Client: The target is an NfeD family protein from Cyanobacteriota, possibly just one domain of it, and the binder is a nanobody. I number residues sequentially along each chain.

Target sequence: MSLTIFPNKIEIFHIAGIGKVSKTISAQHIGQVRFQATYWRARLHQTKSCTQILPGHEIRVIGREGLTLLVMPLAK

Starting nanobody: QVQLQESGGGVVGPGGSLRLACAFSGRTSSTSYSAWFRQTPGEERDFVAAIDASSGSTSYGDFVEGRFTITRDNAKNTVNLQMNFLKPEDTADYYCAAIISRRGRPLNVYWGQGTQVTVSS

Backbone model:
């Protein structure tokens, strides 16, 4: 297994986008989001540990860590 | 614009190895990441591997489990995926991607046409 020596840099987008969950995303599980016609690994960013978002739901895409997208639930 | 061509797919027995290659052409200087994804019929594409164009840092999907290695050859403008210990569940179309990242902006992706890998018993 190849390990990264340095953690990936987090980059927050100037304007959050909208994606659609394609594989469940939770605090303990990197899932998948469809965003800009591309399927990406996605993890929740700064959310409650009980948060879970099932496939088909829209979410905010706020940034990235490497090529893993950082996502948050839609604002109310 | 960036253009991508995959090669190296084929049929192999379980436990075998294949080496995929992706050749980049066109405006390659803006590429921030090169990556491989794979897709089976009726499923969404899964992330396989990525390499950061500037740092050379790599990352892999969980299912890889140390069996694949992504490398880049800047002189040839190619990215390779060495796949070892192949399993039937690795059977998929494998797509190369060139990814452009600009500060504060969402990622842009250029896709290849795909190369089929079949692992048959």
């Amino acid at each position: 297994m190849s390990l990264t020596i340095f953690p990936n840099k987090i980059e927050i987008f100037h304007i959050a986008g909208i994606g659609k969950v394609s594989k469940t995303i939770s605090a303990q599980h990197i899932g998948q989001v469809r965003f800009q016609a591309t399927y990406w690994r996605a993890r929740l960013h700064q959310t409650k540990s009980c948060t879970q978002i099932l496939p088909g739901h829209e979410i905010r895409v706020i940034g990235r860590e490497g090529l893993t997208l950082l996502v948050m639930p839609l604002a109310k | 614009q960036v253009q991508l061509q995959e090669s190296g797919g084929g049929v192999v027995g379980p436990g075998g190895s294949l080496r995929l290659a992706c050749a980049f052409s066109g405006r390659t200087s803006s590429t921030s990441y090169s990556a491989w994804f794979r897709q089976t019929p009726g499923e969404e594409r899964d992330f396989v591997a990525a390499i950061d164009a500037s740092s050379g840092s790599t990352s892999y999907g969980d299912f890889v489990e140390g069996r694949f290695t992504i490398t880049r050859d800047n002189a040839k403008n190619t990215v390779n995926l060495q796949m070892n210990f192949l399993k039937p569940e690795d059977t998929a179309d494998y797509y190369c991607a060139a990814i452009i990242s600009r500060r504060g902006r969402p990622l842009n992706v250029y896709w290849g046409q795909g190369t089929q890998v079949t692992v048959s018993s």

Consultant: Structures and outcomes here are all computed: each effect is a structure prediction model's score for the interface, and no experiment has confirmed any of them.

Client: The first step pairs R105P with L107G in CDR3. Binder Arg105 only grazes target Phe13, while binder Leu107 lies against target Trp40 and Arg64. I'm tempted to drop the pair from the panel. Would that mean missing a better predicted binder?

Consultant: No, drop it; predicted binding declines, and the starting design remains the current lead. The model finds no reliable placement for either new residue. Glycine has no side chain to cover Trp40, which may contribute, but the two mutations can't be separated here.

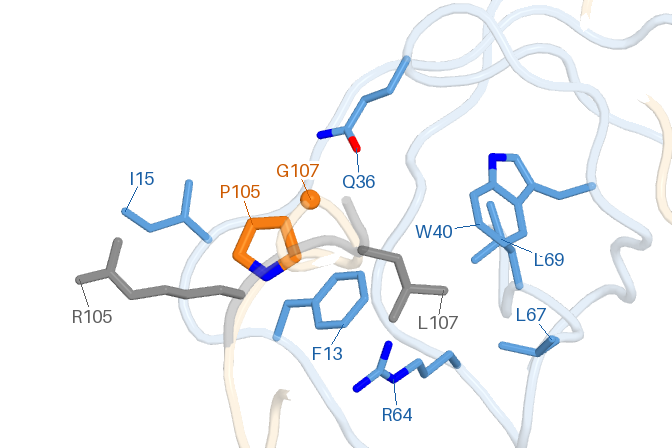
R105P and L107G, old side chains gray and new ones orange, near target residues Phe13, Trp40 and Arg64 in blue. Here and below, any dashes link polar atoms that lie close in one sampled model; the discussion ignores those that don't recur across predictions.

Client: Next is R105A alone, at that same light contact with target Phe13. Answer with up, down, or flat: how is it predicted to affect binding?

Consultant: Flat, so the lead stays. Ala105 still just brushes Phe13. Binder Ala50 loses its contact with target Leu67, without visible cost. The arginine probably contributes little, having had so little contact to lose.

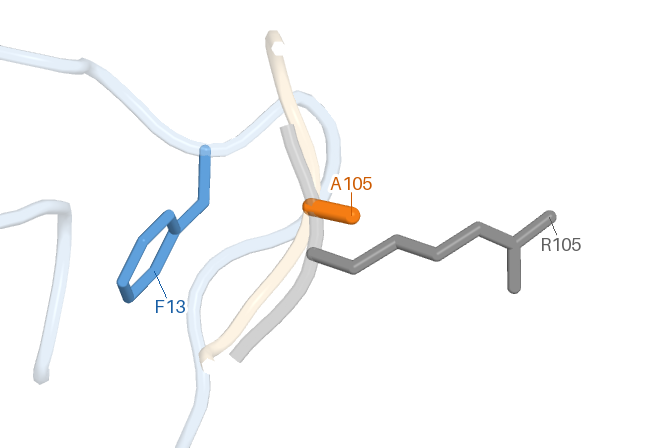
R105A beside target residue Phe13.

Client: S101K, also in CDR3, replaces a serine that hydrogen-bonds to target Arg64. Any predicted binding penalty?

Consultant: None, and no bonus either; the lead is unchanged. Lys101 rests against Arg64 although both are positively charged, and Ala50 again loses Leu67. Perhaps the longer side chain's added contact offsets the lost hydrogen bond and the like charge.

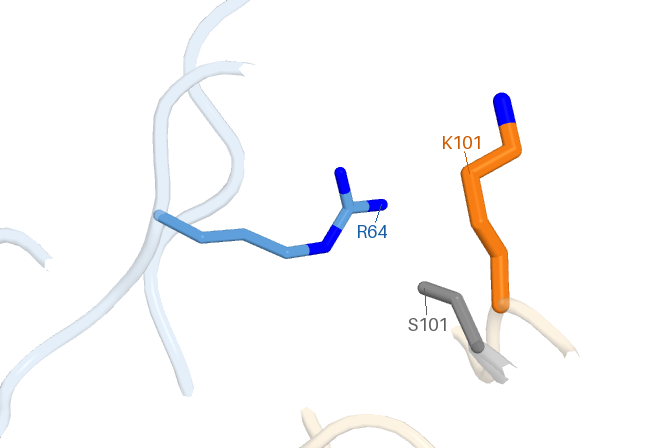
S101K beside target residue Arg64.

Client: Now L107P with V109T. Leu107 covers target Trp40 and Arg64, and binder Val109 also sits on Trp40. What is the expected affinity change?

Consultant: A decrease, by prediction, so both mutations are set aside. Neither new residue gets a trustworthy position. Threonine is more polar than valine, which may suit Trp40 less well, but this pair can't show which mutation does the harm.

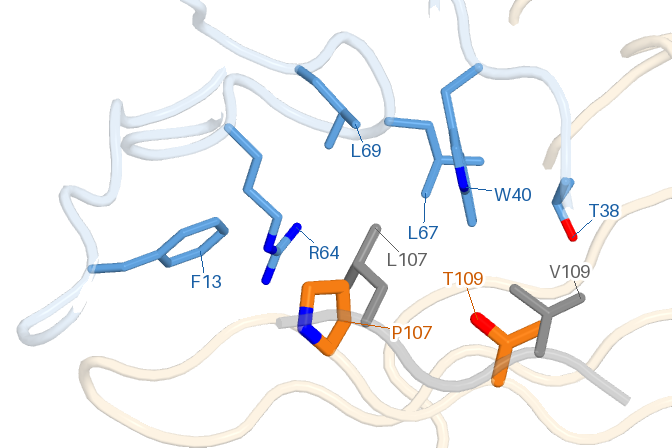
L107P and V109T near target residues Trp40, Arg64 and Leu67.

Client: L107D changes only the leucine on Trp40 and Arg64. For my report I need a short answer: what is its expected effect on binding?

Consultant: It is expected to diminish binding, and the lead keeps Leu107. The model can't place Asp107 with confidence. A negative charge might seem welcome near Arg64, but it is a poor substitute for a greasy side chain against Trp40, which is the likelier reason for the loss.

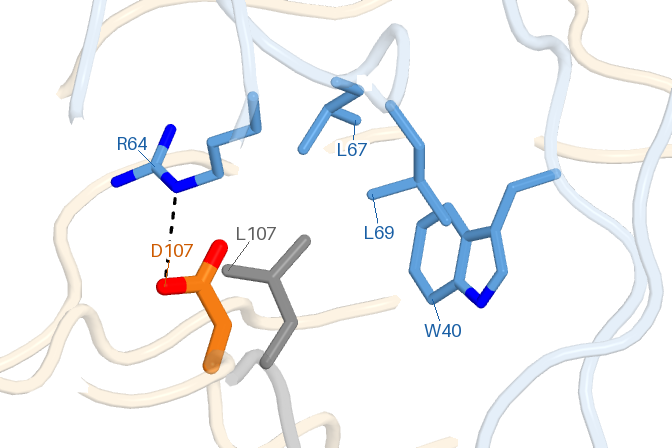
L107D near target residues Trp40, Arg64 and Leu67.

Client: The next step joins S101Q, at the serine bonded to target Arg64, with V109Y, at the valine on target Trp40. I'm tempted to drop it from the panel. Would I lose a better predicted binder?

Consultant: No, it is predicted to bind about the same, and the lead stands. Gln101 keeps the hydrogen bond to Arg64 and adds contact with it, and Tyr109 still covers Trp40. Binder Asp46 gains target Tyr39, while Ala50 loses Leu67 and Leu107 loses Trp40. The gains and losses may roughly cancel.

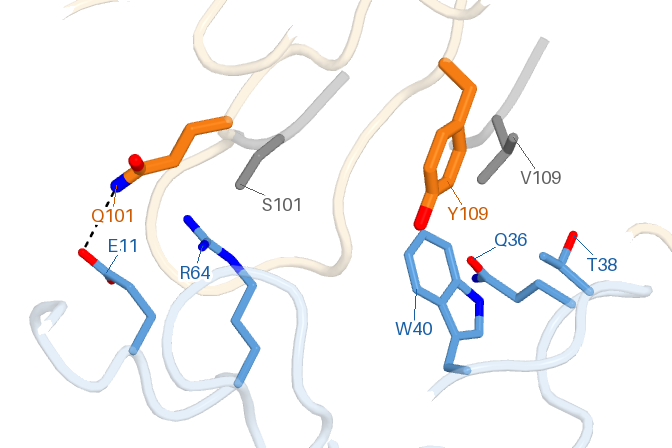
S101Q and V109Y near target residues Arg64 and Trp40.

Client: A50M and L107I come together. Ala50, in CDR2, touches target Leu67; Leu107 covers Trp40 and Arg64. Up, down, or flat, by prediction?

Consultant: Down, and neither is carried forward. The model commits to no position for Met50 or Ile107. Both are still nonpolar, so lost greasiness doesn't explain the decline; shape or size might, but the contacts don't settle it.

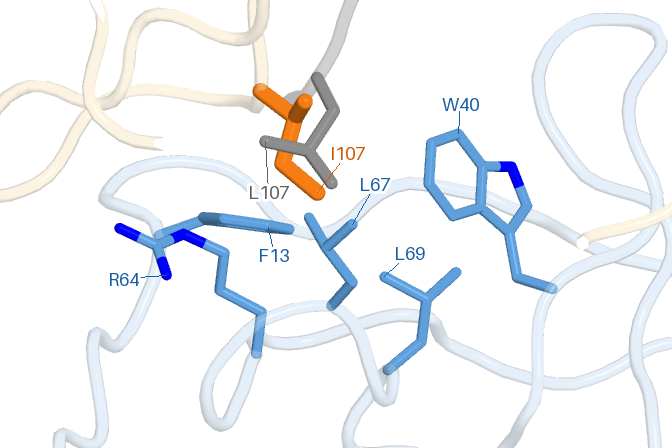
L107I near target residues Trp40, Arg64 and Leu67.

Client: G104P and V109P put two prolines into CDR3. The backbone of Gly104 hydrogen-bonds to target Glu11 and to the backbone of target His14, and Val109 covers Trp40. Any predicted binding penalty?

Consultant: None, but no bonus; the lead stays. Pro104 merely skims His14 and Ile15, its hydrogen bonds gone, and Pro109 has only slight contact with Trp40. Elsewhere, binder Tyr33 leans on Arg64, and binder Phe47 gains a backbone bond to Tyr39 and contact with Leu67. Those gains may compensate.

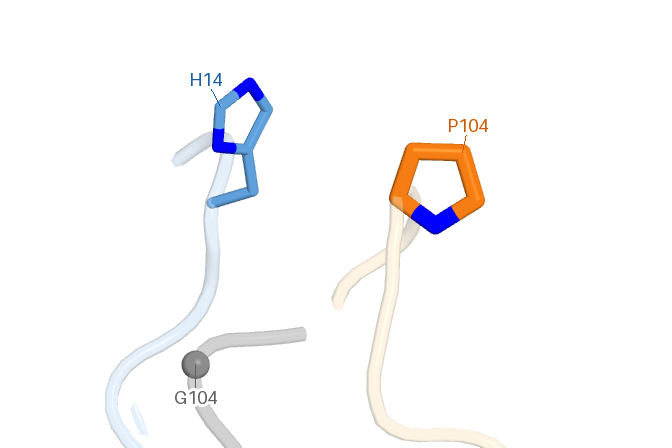
G104P, with the old binder laid onto the new pose, near target residue His14.

Client: G104T and R105Y return to that stretch, where Gly104 makes its two backbone hydrogen bonds and Arg105 grazes target Phe13. What is the expected affinity change?

Consultant: None to speak of, on the model's evidence, and the lead is kept. Thr104 loses both bonds, and it and Tyr105 each make only slight contact with Phe13. The backbone of Leu107 gains a hydrogen bond to target Gln36, which may repay part of the loss.

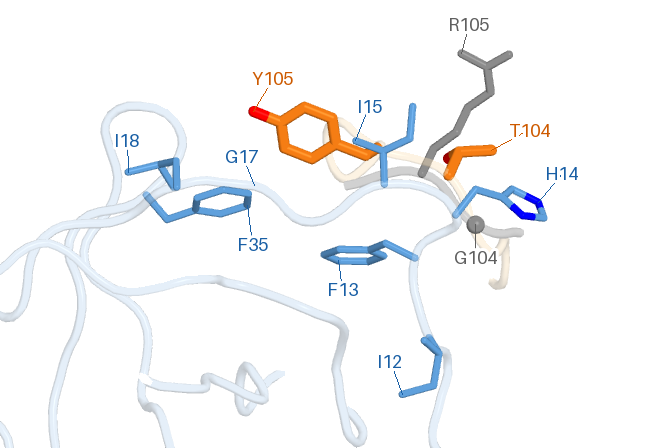
G104T and R105Y near target residues Phe13 and His14.

Client: G104N with V109S changes the glycine bonded to Glu11 and His14 and the valine on Trp40. In brief, for the report: what is the expected effect on binding?

Consultant: Expected to diminish binding, so the lead is still the starting design. Neither Asn104 nor Ser109 has a dependable modelled position. Serine is smaller and more polar than valine, so weaker cover of Trp40 is one possible reason, though asparagine may share the blame.

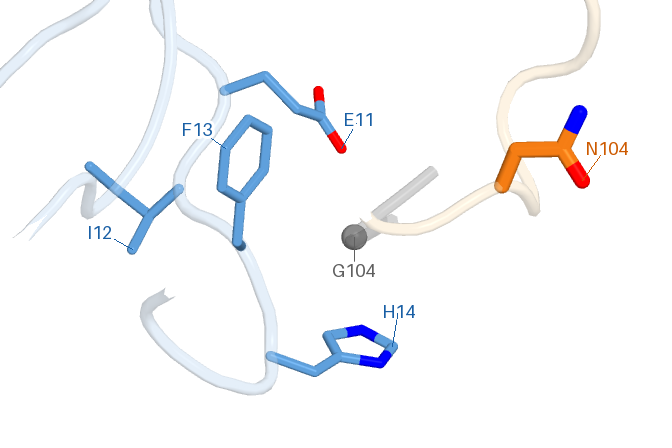
G104N, laid onto the earlier design's pose, near target residues Glu11 and His14.

Client: A53V is in CDR2, where Ala53 has no lasting contact with the target. I'm tempted to drop it. Would that mean missing a better predicted binder?

Consultant: Yes, keep it; it is predicted to bind better, and A53V joins the current lead. Val53 doesn't touch the target either. Binder Glu44 gains Thr38, but Phe47 loses Arg41 and Ala50 loses Leu67, so the contacts don't explain the gain.

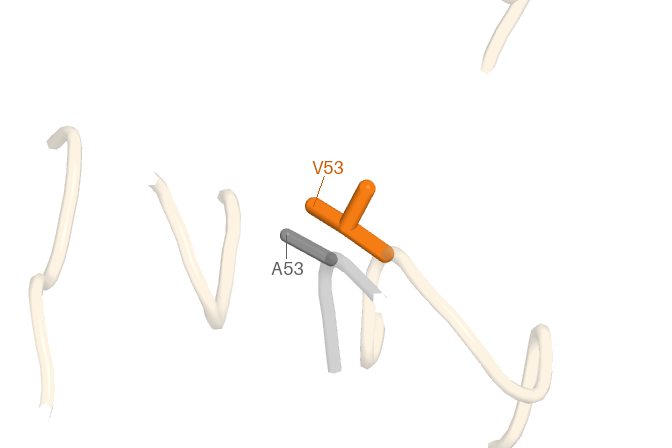
A53V, with no target residue close enough to be drawn.

Client: Onto that lead go S34E in CDR1 and T58Q in CDR2. Neither Ser34 nor Thr58 steadily contacts the target. Up, down, or flat?

Consultant: Up, by prediction, and both mutations are carried forward. Glu34 and Gln58 still make no steady contact, though Phe47 regains Arg41. Any benefit of the new residues would have to be indirect, and the pair doesn't show which one matters.

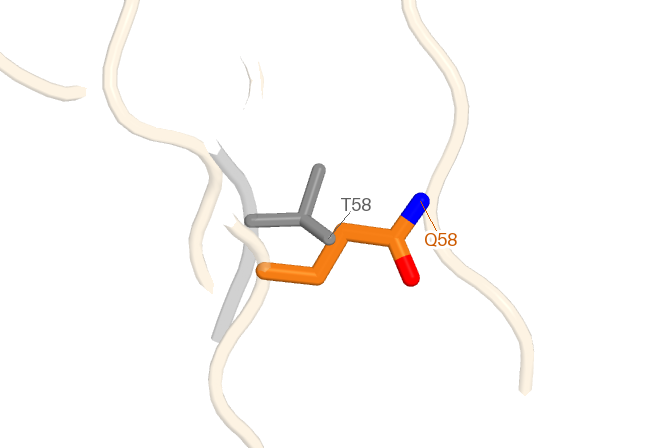
T58Q, with no target residue close enough to be drawn.

Client: Y33R and R105K are next. Tyr33, in CDR1, lies on target Gly66 and Leu67; Arg105 grazes Phe13. Any predicted binding penalty?

Consultant: Yes, a large one, so the lead keeps Tyr33 and Arg105. Neither replacement settles into a believable position. Arginine gives up tyrosine's aromatic ring and adds positive charge near Arg64, a plausible reason, but R105K came along and can't be cleared.

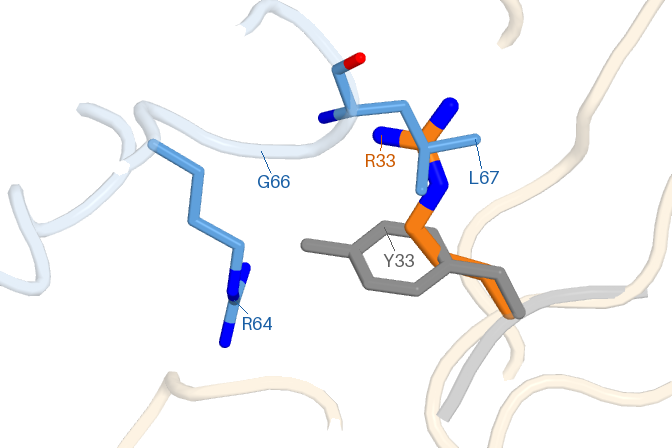
Y33R, laid onto the earlier design's pose, near target residues Arg64, Gly66 and Leu67.

Client: L107P and V109P now go into the lead together. Leu107 covers Trp40 and Arg64, and Val109 covers Trp40. What is the expected affinity change?

Consultant: An increase, by prediction, and both prolines enter the lead. Pro107 keeps Trp40 and Arg64 and adds Leu67 and Leu69; Pro109 stays on Trp40, and binder Ile99 now reaches it too. The wider nonpolar contact probably helps, with credit shared by the pair.

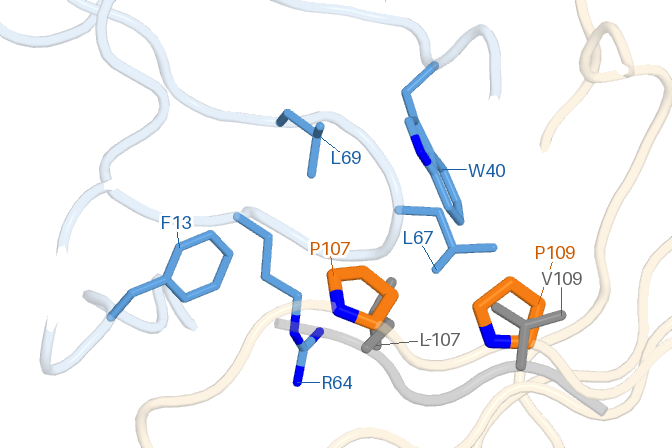
L107P and V109P near target residues Trp40, Arg64, Leu67 and Leu69.

Client: S101T revisits Ser101, which in this lead only skims target Arg64. For the report, what is the expected effect on binding?

Consultant: Expected to have no real effect, so Ser101 stays. Thr101 hydrogen-bonds to Arg64 and rests against it, but Tyr33 loses its own hydrogen bond to that arginine. One bond may simply replace the other.

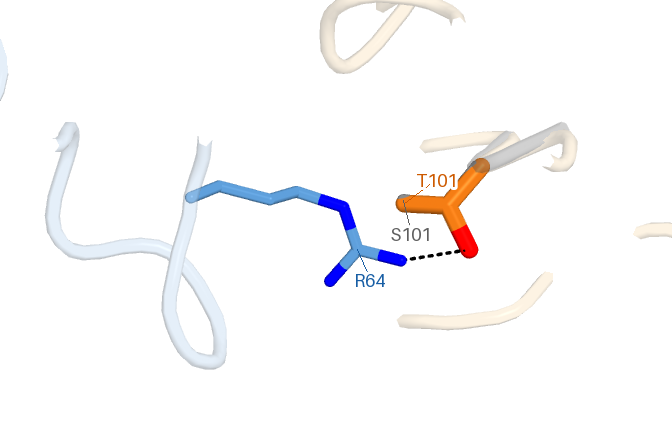
S101T beside target residue Arg64.

Client: Last, I99P with R105K. Ile99 lies on target Trp40 and Leu67, and Arg105 grazes Phe13. Should I drop the pair, or would I miss a better predicted binder?

Consultant: Drop it; predicted binding falls sharply, and the lead stands. Pro99 has no steady contact with the target, while Lys105 still grazes Phe13. Tyr33 loses its bond to Arg64 and Asp46 its bond to Gln32, despite new contacts from Arg45 and Phe47. Losing Ile99's nonpolar contact is a likely reason, though R105K is not excluded.

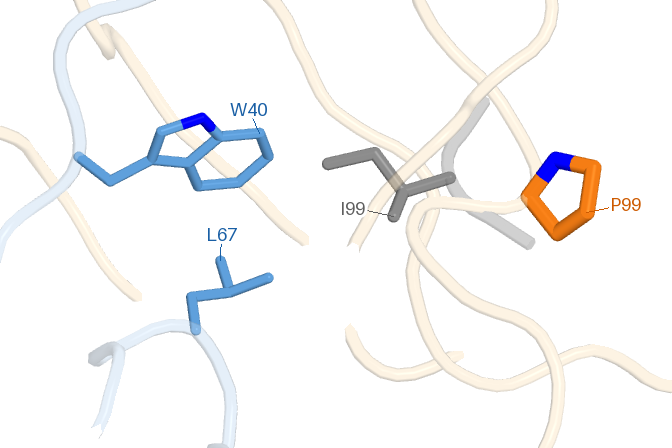
I99P near target residues Trp40 and Leu67.

Client: So which design is best overall?

Consultant: The lead with S34E, A53V, T58Q, L107P and V109P, predicted to be far better than the start.

Final nanobody: QVQLQESGGGVVGPGGSLRLACAFSGRTSSTSYEAWFRQTPGEERDFVAAIDVSSGSQSYGDFVEGRFTITRDNAKNTVNLQMNFLKPEDTADYYCAAIISRRGRPPNPYWGQGTQVTVSS

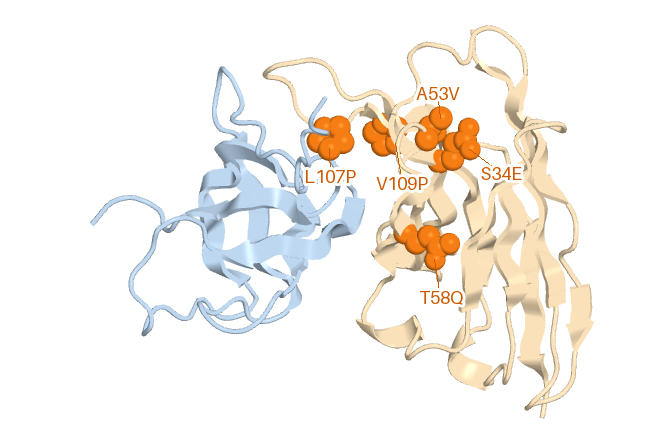
The whole final complex, target pale blue and binder pale orange, with the changed side chains as orange spheres.

Client: What does this target want from a binder?

Consultant: The predictions favor nonpolar cover over Trp40 and Leu67, supplied by Ile99, Pro107 and Pro109. Position 107 is demanding: aspartate alone lowers the prediction, and glycine and isoleucine do so in pairs. Proline there fails beside Thr109 but succeeds beside Pro109 in a later lead, so treat the two prolines as a unit. Position 109 tolerates tyrosine in one pair; the pairs with threonine or serine decline.

Client: And the other positions?

Consultant: Keep an aromatic tyrosine at 33, on Gly66 and Leu67 and bonded to Arg64. Avoid Y33R and I99P, remembering that R105K accompanied both large losses and was never tested alone. Position 101 is forgiving beside Arg64: serine, lysine and threonine score alike, as does glutamine in its pair. Gly104's backbone bonds look useful but not essential, since two pairs that lose them stay flat.

Client: What about the framework?

Consultant: In the final model, Glu44 and Asp62 form salt bridges with target Arg34 and Arg41, so acidic side chains suit those spots, while Phe37 lies on Trp40 and Thr38. None of these was varied, so their importance is inferred. Finally, don't ignore residues away from the interface: A53V, and S34E with T58Q, raise the prediction without steady contacts of their own.